# Substitutions in a minibinder against an Arthrobacter DUF7793 domain-containing protein

Target sequence: MVDSAVPIPDETATAADDCVSEPRESHAEVYQDDGHVTIVLPAGEVITGGIAAQAAKEFEGLAGTGFSPLLLELTGVESLTRTARKIFGAARNASAVAVVGSSQVDRVIANFLLGGDLPPCPTRYFSSKSDALNWLRGKAR

Starting binder sequence: SNLSPAERRLRRELRRRVRELERRADEKLRAARAGEVPGQTEEERREAIAHLELVKPHLAEARRAARNGQLRFAARLVRLNRREANEV

Predicted starting complex, target first:
């Protein structure tokens, strides 16, 4: 596919040089919450397979040998790569997944996550964290 | 709403891009449904079909957003869905 000239800056090419400092360590915040595990994806970032793998590993550690409800906050992320979506879909320790965003763009990004391979558990998108938590509580029983 | 001449040019570009992406998604969808993608496994075929079926309504949304002057939103959707259509 050849891109036509679009008058907006969507170039992703970068040049590495000596002024590159320590790489920004983009990672998800993963923590045990009251009755579920929360993953907060880094806003403004492309969620790569590396970020998803880090989040998945930490989730598995918190869920242990059992199952845990999962709150996945993707509010404000730039996008999810296909690899990242595959990693999230391969999770096996989730009893339910609530995906949270706030903008119409977040919903579109979530649609690609929800339309792909999913864990073998109920998974649903919410535009309100409180609605997501209420839903998760109903599933955790 | 009242768009500047530059914004009207951008709107035309975005709408043209959406139409191009819709054609390409339809072509890829037809090929996948027909089993005409060389080397594609059945699992990959199902995934591609499901993925492309999500792209189409998002492109329709982008077209509406551009028509309504929501050019940043439309451009964002075009960019996201171009990447998604190209990855299958």
């Amino acid at each position: 596919m050849v891109d036509s000239a679009v008058p907006i800056p969507d170039e992703t090419a970068t040049a590495a040089d000596d002024c590159v400092s320590e790489p920004r360590e983009s990672h998800a915040e993963v923590y045990q919450d009251d009755g579920h595990v929360t993953i907060v994806l880094p806003a403004g970032e492309v969620i790569t397979g590396g970020i998803a793998a880090q989040a998945a590993k930490e989730f598995e550690g918190l869920a242990g040998t059992g199952f845990s409800p999962l709150l996945l906050e993707l509010t404000g992320v730039e996008s999810l790569t296909r690899t990242a979506r595959k990693i999230f879909g391969a999770a096996r320790n989730a009893s339910a997944v609530a995906v949270v965003g706030s903008s119409q763009v977040d919903r579109v990004i979530a649609n690609f996550l929800l339309g792909g391979d999913l864990p073998p558990c109920p998974t649903r998108y919410f535009s309100s964290k409180s609605d997501a938590l209420n839903w998760l509580r109903g599933k955790a029983r | 709403s009242n768009l500047s001449p530059a914004e009207r040019r951008l709107r035309r570009e975005l709408r043209r891009r959406v139409r191009e992406l819709e054609r390409r998604a339809d072509e890829k969808l037809r090929a996948a449904r027909a089993g005409e993608v060389p080397g594609q496994t059945e699992e990959e075929r199902r995934e591609a079909i499901a993925h492309l079926e999500l792209v189409k309504p998002h492109l329709a949304e982008a077209r509406r957003a551009a028509r309504n002057g929501q050019l940043r939103f439309a451009a964002r959707l075009v960019r996201l869905n171009r990447r998604e259509a190209n990855e299958v």

All structures and effects on binding here were computed, so they are presumably reasonable guesses rather than measurements.

## 1. Val55Trp and His58Ser

In binder helix 2, Val55 rested on target Phe112, while His58 touched target Val108, Asn111 and Phe112 and hydrogen-bonded to Asn111. Against the starting design, the Val55Trp/His58Ser candidate ranked far lower for predicted binding and was dropped. It could not be placed reliably on the target. Tryptophan may have crowded Phe112, or serine may have left a gap.

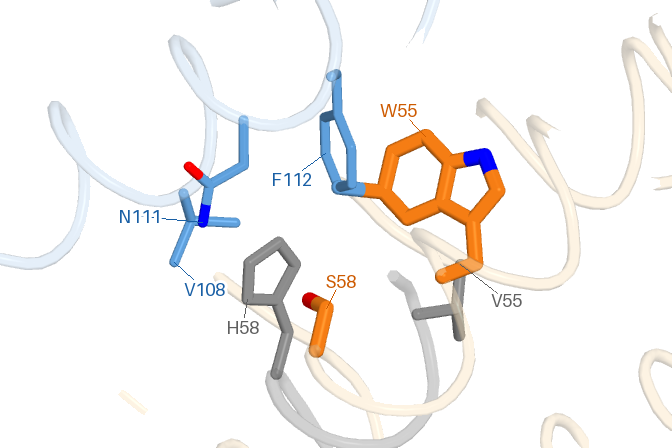
Val55Trp and His58Ser with target Val108, Asn111 and Phe112 (old side chains gray, new ones orange, target blue). These views use one predicted model apiece and draw its polar contacts as dashes; the text counts only contacts that most of the models share.

## 2. Arg76Ser, Leu80Met and Arg82Lys

In binder helix 3, Arg76 held target Glu78 through a salt bridge and a backbone hydrogen bond, and touched target Val105. Binder Leu80 met target Ile109, and binder Arg82 had no stable contact. Together, the substitutions sharply lowered predicted affinity, so the starting design stayed. No dependable binding arrangement emerged, possibly because serine lacks arginine's reach and charge.

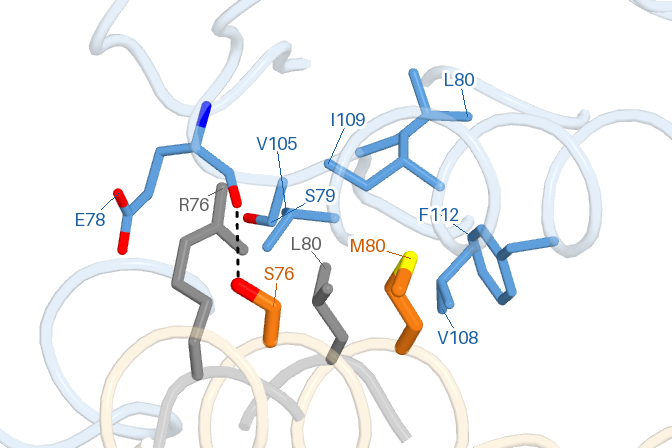
Arg76Ser and Leu80Met with target Glu78, Val105 and Ile109.

## 3. Ala32Val and Glu84His

Binder Ala32, in helix 1, had no regular target partner. Glu84, in helix 3, paired with target Arg85 and lay against target Phe112. Predicted binding moved upward, and this candidate became the best design so far.

His84 kept the Phe112 contact without the salt bridge, and the binder shifted. Its His51 reached target Arg82, its Leu80 met target Ser79, and its Arg76 hydrogen-bonded to the backbone of target Val77, while its Glu47 parted from target Lys86. Histidine may suit an aromatic neighbour better than a carboxylate does, but neither substitution was tried alone.

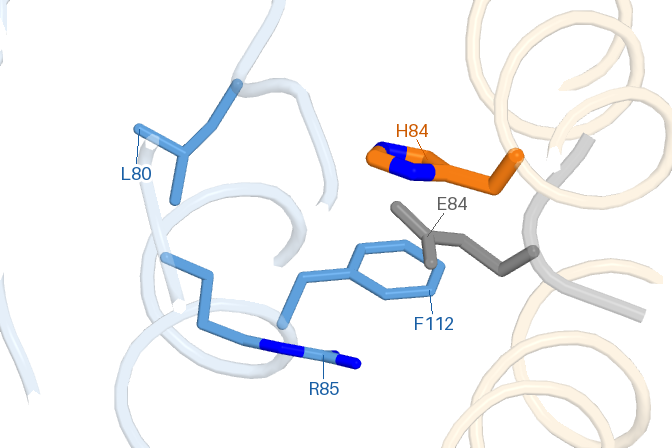
Glu84His with target Leu80, Arg85 and Phe112.

## 4. Phe73Gln, Leu77Met and Arg82Asn

In binder helix 3, Phe73 covered target Gln104 and Val105, Leu77 touched target Val108, and binder Arg82 had no lasting contact. Predicted affinity was severely compromised, and the candidate was discarded. Its placement was uncertain, but polar glutamine or flexible methionine may have fitted the valines poorly.

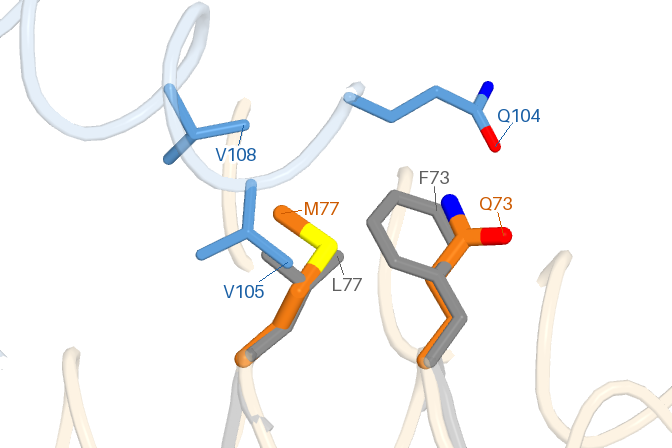
Phe73Gln and Leu77Met overlaid on the earlier pose, with target Gln104, Val105 and Val108.

## 5. Val55Ile

Binder Val55, in helix 2, no longer touched the target consistently. Compared with the best design so far, Val55Ile ranked higher for predicted binding and was carried forward. Ile55 made no stable contact either, though binder Glu47 now leaned on target Arg82. The extra carbon may have adjusted local packing indirectly.

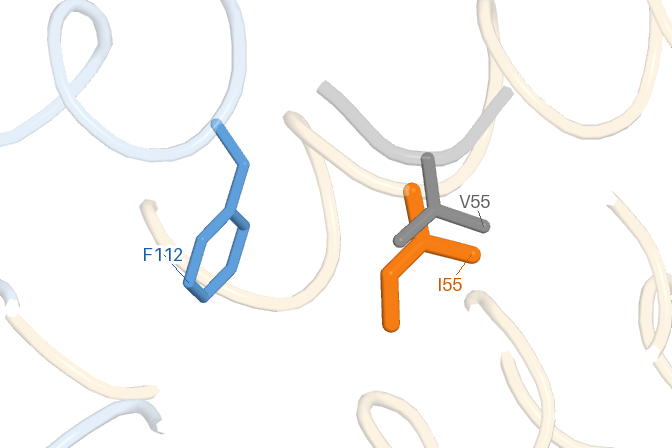
Val55Ile with target Phe112.

## 6. Glu47Asp and Arg83Asp

Binder Glu47, in helix 2, formed salt bridges with target Arg82 and Arg85, and binder Arg83, in helix 3, formed one with target Glu78. The substitutions left predicted affinity about level and were not kept. Asp47 retained both bridges but lost the packing against Arg82, while Asp83 had no regular partner. The bridge from position 83 seemed dispensable in this combination.

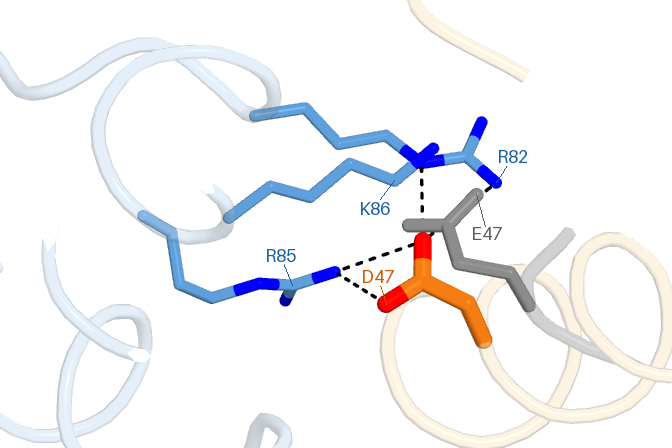
Glu47Asp with target Arg82, Arg85 and Lys86.

## 7. Arg17Trp

Binder Arg17, in helix 1, had no persistent target contact. With Arg17Trp, predicted binding went steeply downward, and arginine was retained. Trp17 found no partner either, and binder Glu47 stopped packing against target Arg82. The contacts did not explain so large a loss.

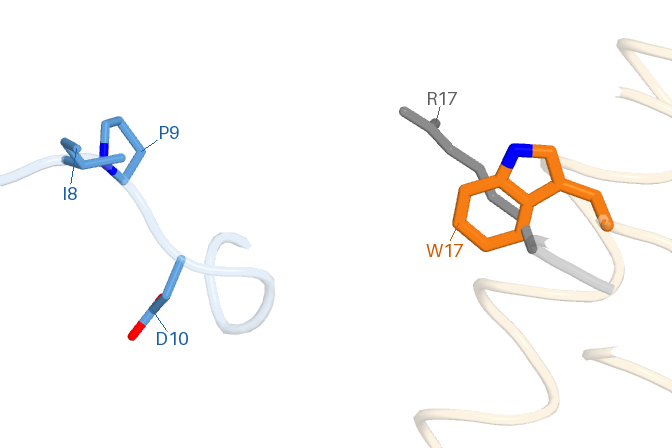
Arg17Trp with target Ile8, Pro9 and Asp10.

## 8. Phe73Leu

Binder Phe73 lay across target Gln104, Val105 and Val108. Predicted affinity was compromised by Phe73Leu, and the candidate was set aside. Leu73 reached only Gln104, and binder Glu47 lost its packing with target Arg82 and its bridge to target Arg85. The smaller side chain probably covered the valines less well.

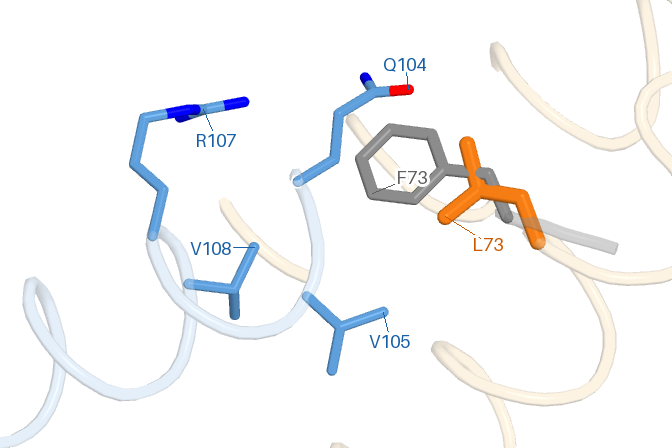
Phe73Leu with target Gln104, Val105 and Val108.

## 9. Glu47Ala and Leu77Asn

Binder Glu47 paired with target Arg82 and Arg85, and binder Leu77 sat on target Val108. This candidate ranked far below the best design so far for predicted binding and was dropped. No convincing complex formed in the prediction. Removing the charge, putting an amide against valine, or both could have been responsible.

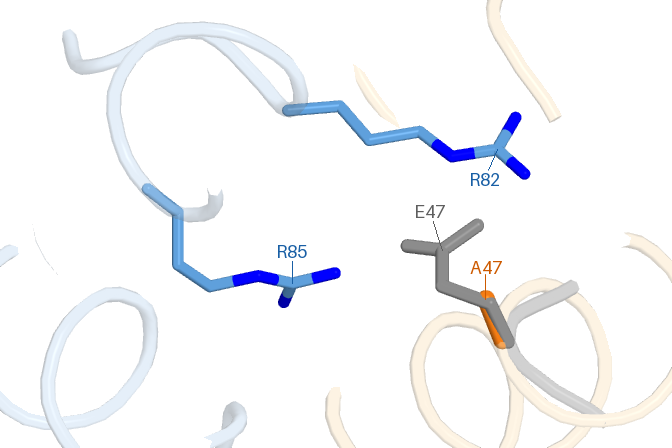
Glu47Ala overlaid on the earlier pose, with target Arg82 and Arg85.

## 10. Arg83Lys

Binder Arg83 made a salt bridge with target Glu78. Arg83Lys greatly lowered predicted affinity and was rejected. Lys83 only grazed target Val46 and Ser79, and binder Arg76 lost its hydrogen bond to the backbone of target Val77. Since candidate 6 tolerated aspartate here, the missing bridge seemed an insufficient explanation; lysine may have unsettled the neighbouring contacts.

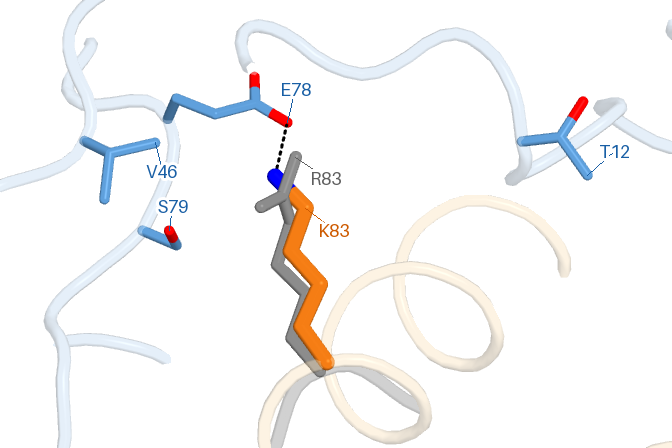
Arg83Lys with target Val46, Glu78 and Ser79.

## 11. Arg72Glu and Arg76Lys

In binder helix 3, Arg72 had no stable contact. Arg76 hydrogen-bonded to the target backbone at Val77 and Glu78, paired with Glu78's charge and touched Val105. Predicted binding moved downward, and neither substitution was kept. Glu72 found no partner, and Lys76 held only the Val105 contact. Lysine probably could not reproduce arginine's spread of hydrogen bonds, though the charge reversal at 72 may have contributed.

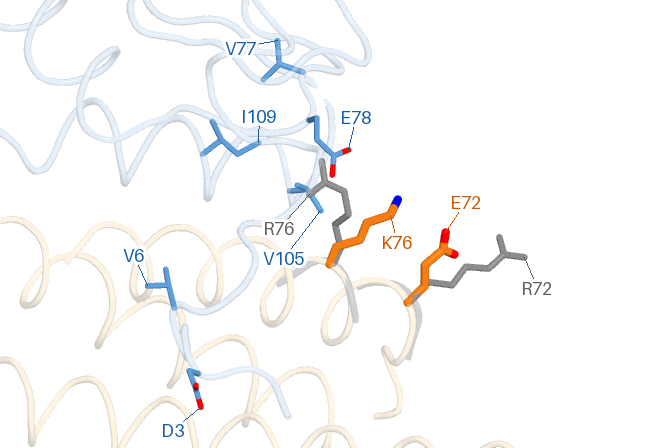
Arg72Glu and Arg76Lys with target Val77, Glu78 and Val105.

## 12. Arg17Tyr and Leu54Ile

Binder Arg17 lacked a regular contact, while Leu54, in helix 2, rested against target Phe112 and Gly115. Predicted affinity was badly compromised, and the candidate was discarded. It had no reliable placement, leaving each substitution's share unclear. Isoleucine branches nearer the backbone and may have fitted differently.

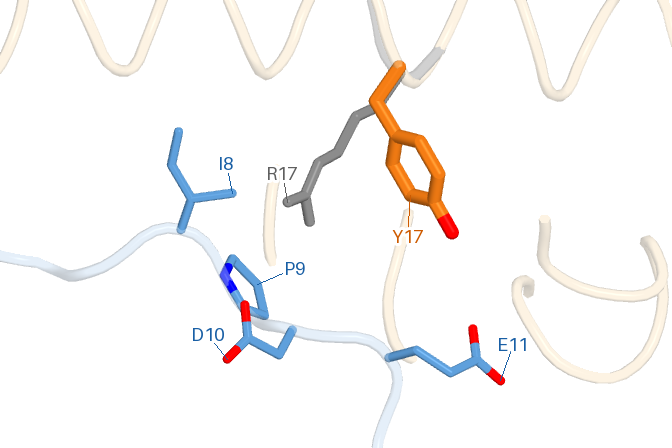
Arg17Tyr overlaid on the earlier pose, with target Ile8, Pro9, Asp10 and Glu11.

## 13. Arg17Tyr

Binder Arg17, still without a consistent partner, was now replaced alone. Against the best design so far, Arg17Tyr ranked far lower for predicted binding and was dropped. Placement was again uncertain, so tyrosine alone could have accounted for candidate 12. Arginine might support the binder's fold or attract acidic target residues from a distance.

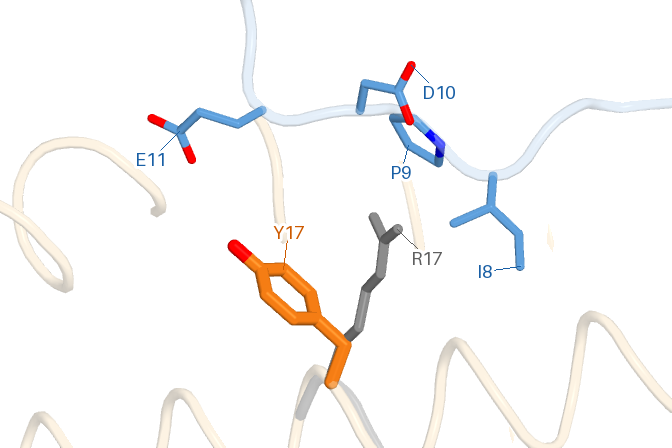
Arg17Tyr superimposed on the earlier pose, with target Ile8 through Glu11.

## 14. Arg15Leu, Arg72Glu and Phe73Leu

Binder Arg15, in helix 1, and Arg72 had no lasting contacts, while Phe73 covered target Gln104, Val105 and Val108. The substitutions lowered predicted affinity and were not kept. Leu73 only brushed Gln104 and Val105, and the other two stayed unengaged. The binder shifted: its His58 gained a hydrogen bond to target Asn111, but its Glu47 lost both salt bridges and, with Glu43, approached target Asp117. Reduced packing and charge repulsion may both have contributed.

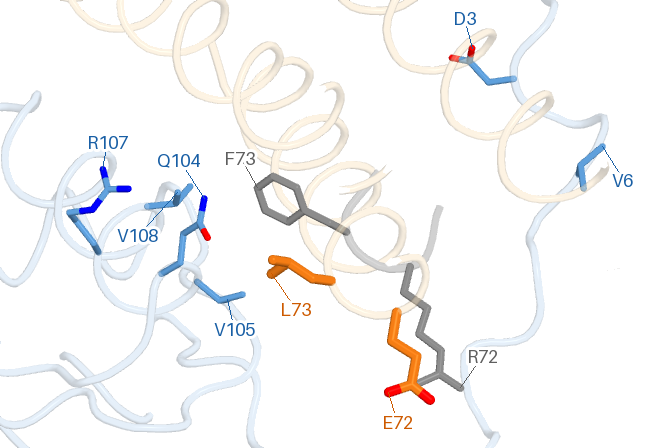
Arg72Glu and Phe73Leu with target Gln104, Val105 and Val108.

## 15. Arg17Phe, Glu61Gln and Arg83Ile

Binder Glu61, in helix 2, paired with target Arg107, binder Arg83 paired with target Glu78, and binder Arg17 had no fixed partner. Predicted binding fell steeply, and the candidate was rejected. No trustworthy arrangement emerged. The lost charges may have mattered, although other aromatic residues at 17 had been damaging on their own.

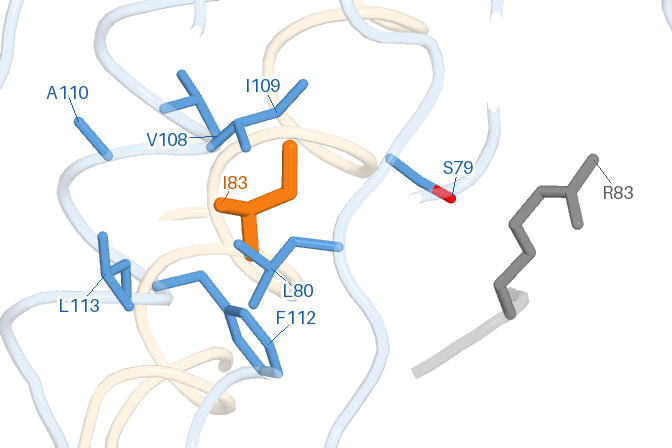
Arg83Ile overlaid on the earlier pose, with target Ser79, Leu80, Ile109 and Phe112.

## 16. Asp26Asn, Phe73Leu and Ala85Leu

Binder Asp26, in helix 1, and Ala85, in helix 3, had no stable contacts, while Phe73 lay on target Gln104, Val105 and Val108. Predicted affinity improved, making this the best design so far.

Asn26 and Leu85 remained unengaged, and Leu73 only skimmed Gln104 and Val105. The binder shifted, and as in candidate 14, its Glu47 lost both bridges and joined Glu43 near target Asp117. This time, however, binder His51 gained a hydrogen bond to the backbone of target Phe112. Because Phe73Leu alone had ranked lower, one or both accompanying substitutions probably compensated, perhaps by adjusting helix packing.

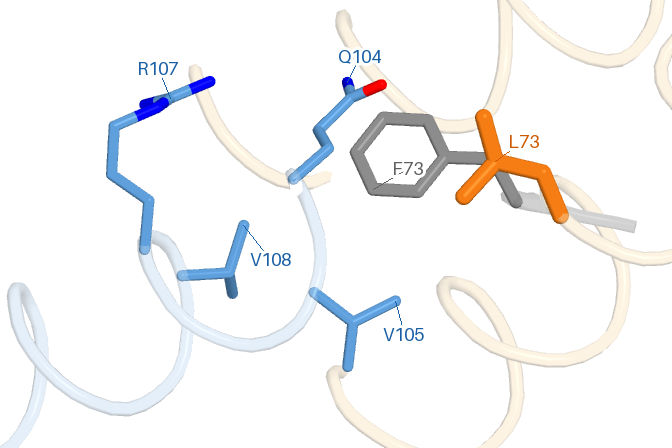
Phe73Leu with target Gln104, Val105, Arg107 and Val108.

## 17. His51Arg, Leu80His and Glu87Asp

Binder His51, in helix 2, lay against target Phe112, Gly115 and Gly116, hydrogen-bonding to the backbone there. In helix 3, binder Leu80 covered target Val108 and Ile109, while binder Glu87 made a backbone hydrogen bond with target Arg82 and a salt bridge with target Arg85. The candidate ranked far below the best design so far for predicted binding and was dropped. It could not be positioned reliably. Arginine may have been too long, histidine too polar or aspartate too short.

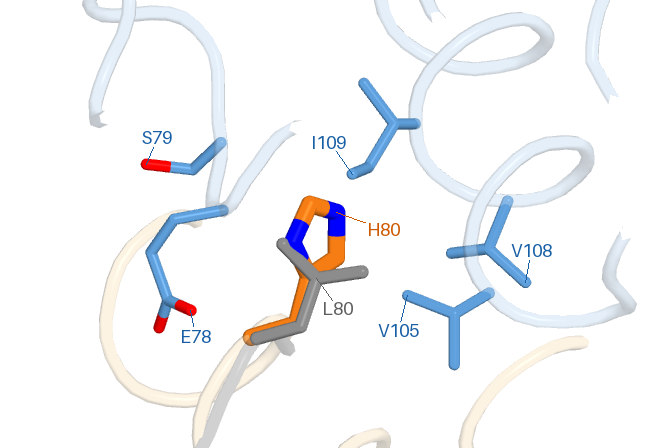
Leu80His overlaid on the earlier pose, with target Val105, Val108 and Ile109.

## The overall best design

Candidate 16 ranked far above the start for predicted binding. It carried Asp26Asn, Ala32Val, Val55Ile, Phe73Leu, Glu84His and Ala85Leu.

Final sequence: SNLSPAERRLRRELRRRVRELERRANEKLRAVRAGEVPGQTEEERREAIAHLELIKPHLAEARRAARNGQLRLAARLVRLNRRHLNEV

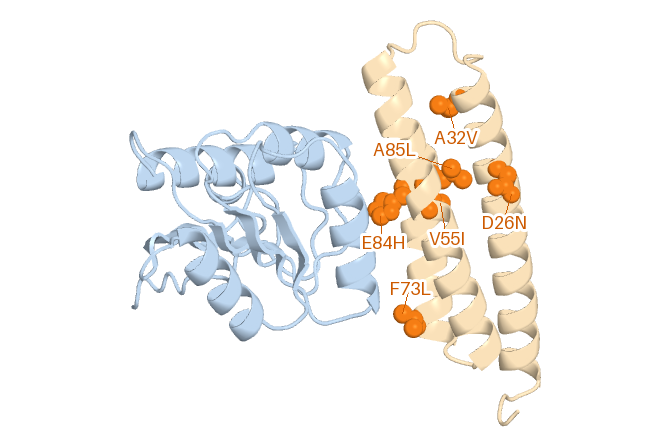
The final complex, with the target pale blue, the binder pale orange and the substituted side chains as orange spheres.

## What this target wants from a binder

The predictions favored covering the hydrophobic face of a target helix. Binder Leu77 and Leu80 together covered target Val105, Val108 and Ile109, with binder His58 also on Val108. Target Phe112 was met by aliphatic side chains at binder positions 54 and 55 and histidines at 51 and 84. Only Val55Ile was isolated as a predicted gain.

Around that patch, the predictions favored arginine at binder position 76, bonding to the target backbone at Val77 and Glu78, and at 83, finally hydrogen-bonded to target Ser79. Binder Arg79, Glu61 and Glu87 supplied opposite charges for target Glu78, Arg107 and Arg85, respectively. Binder Phe73 and the Glu47 bridges were expendable in one combination.

The predictions disfavored aromatic residues at binder position 17, despite its lack of stable contacts, and lysine at 83. Replacing binder His58, Arg76, Leu77 or Leu80 also looked best avoided, although those substitutions were only tried alongside others.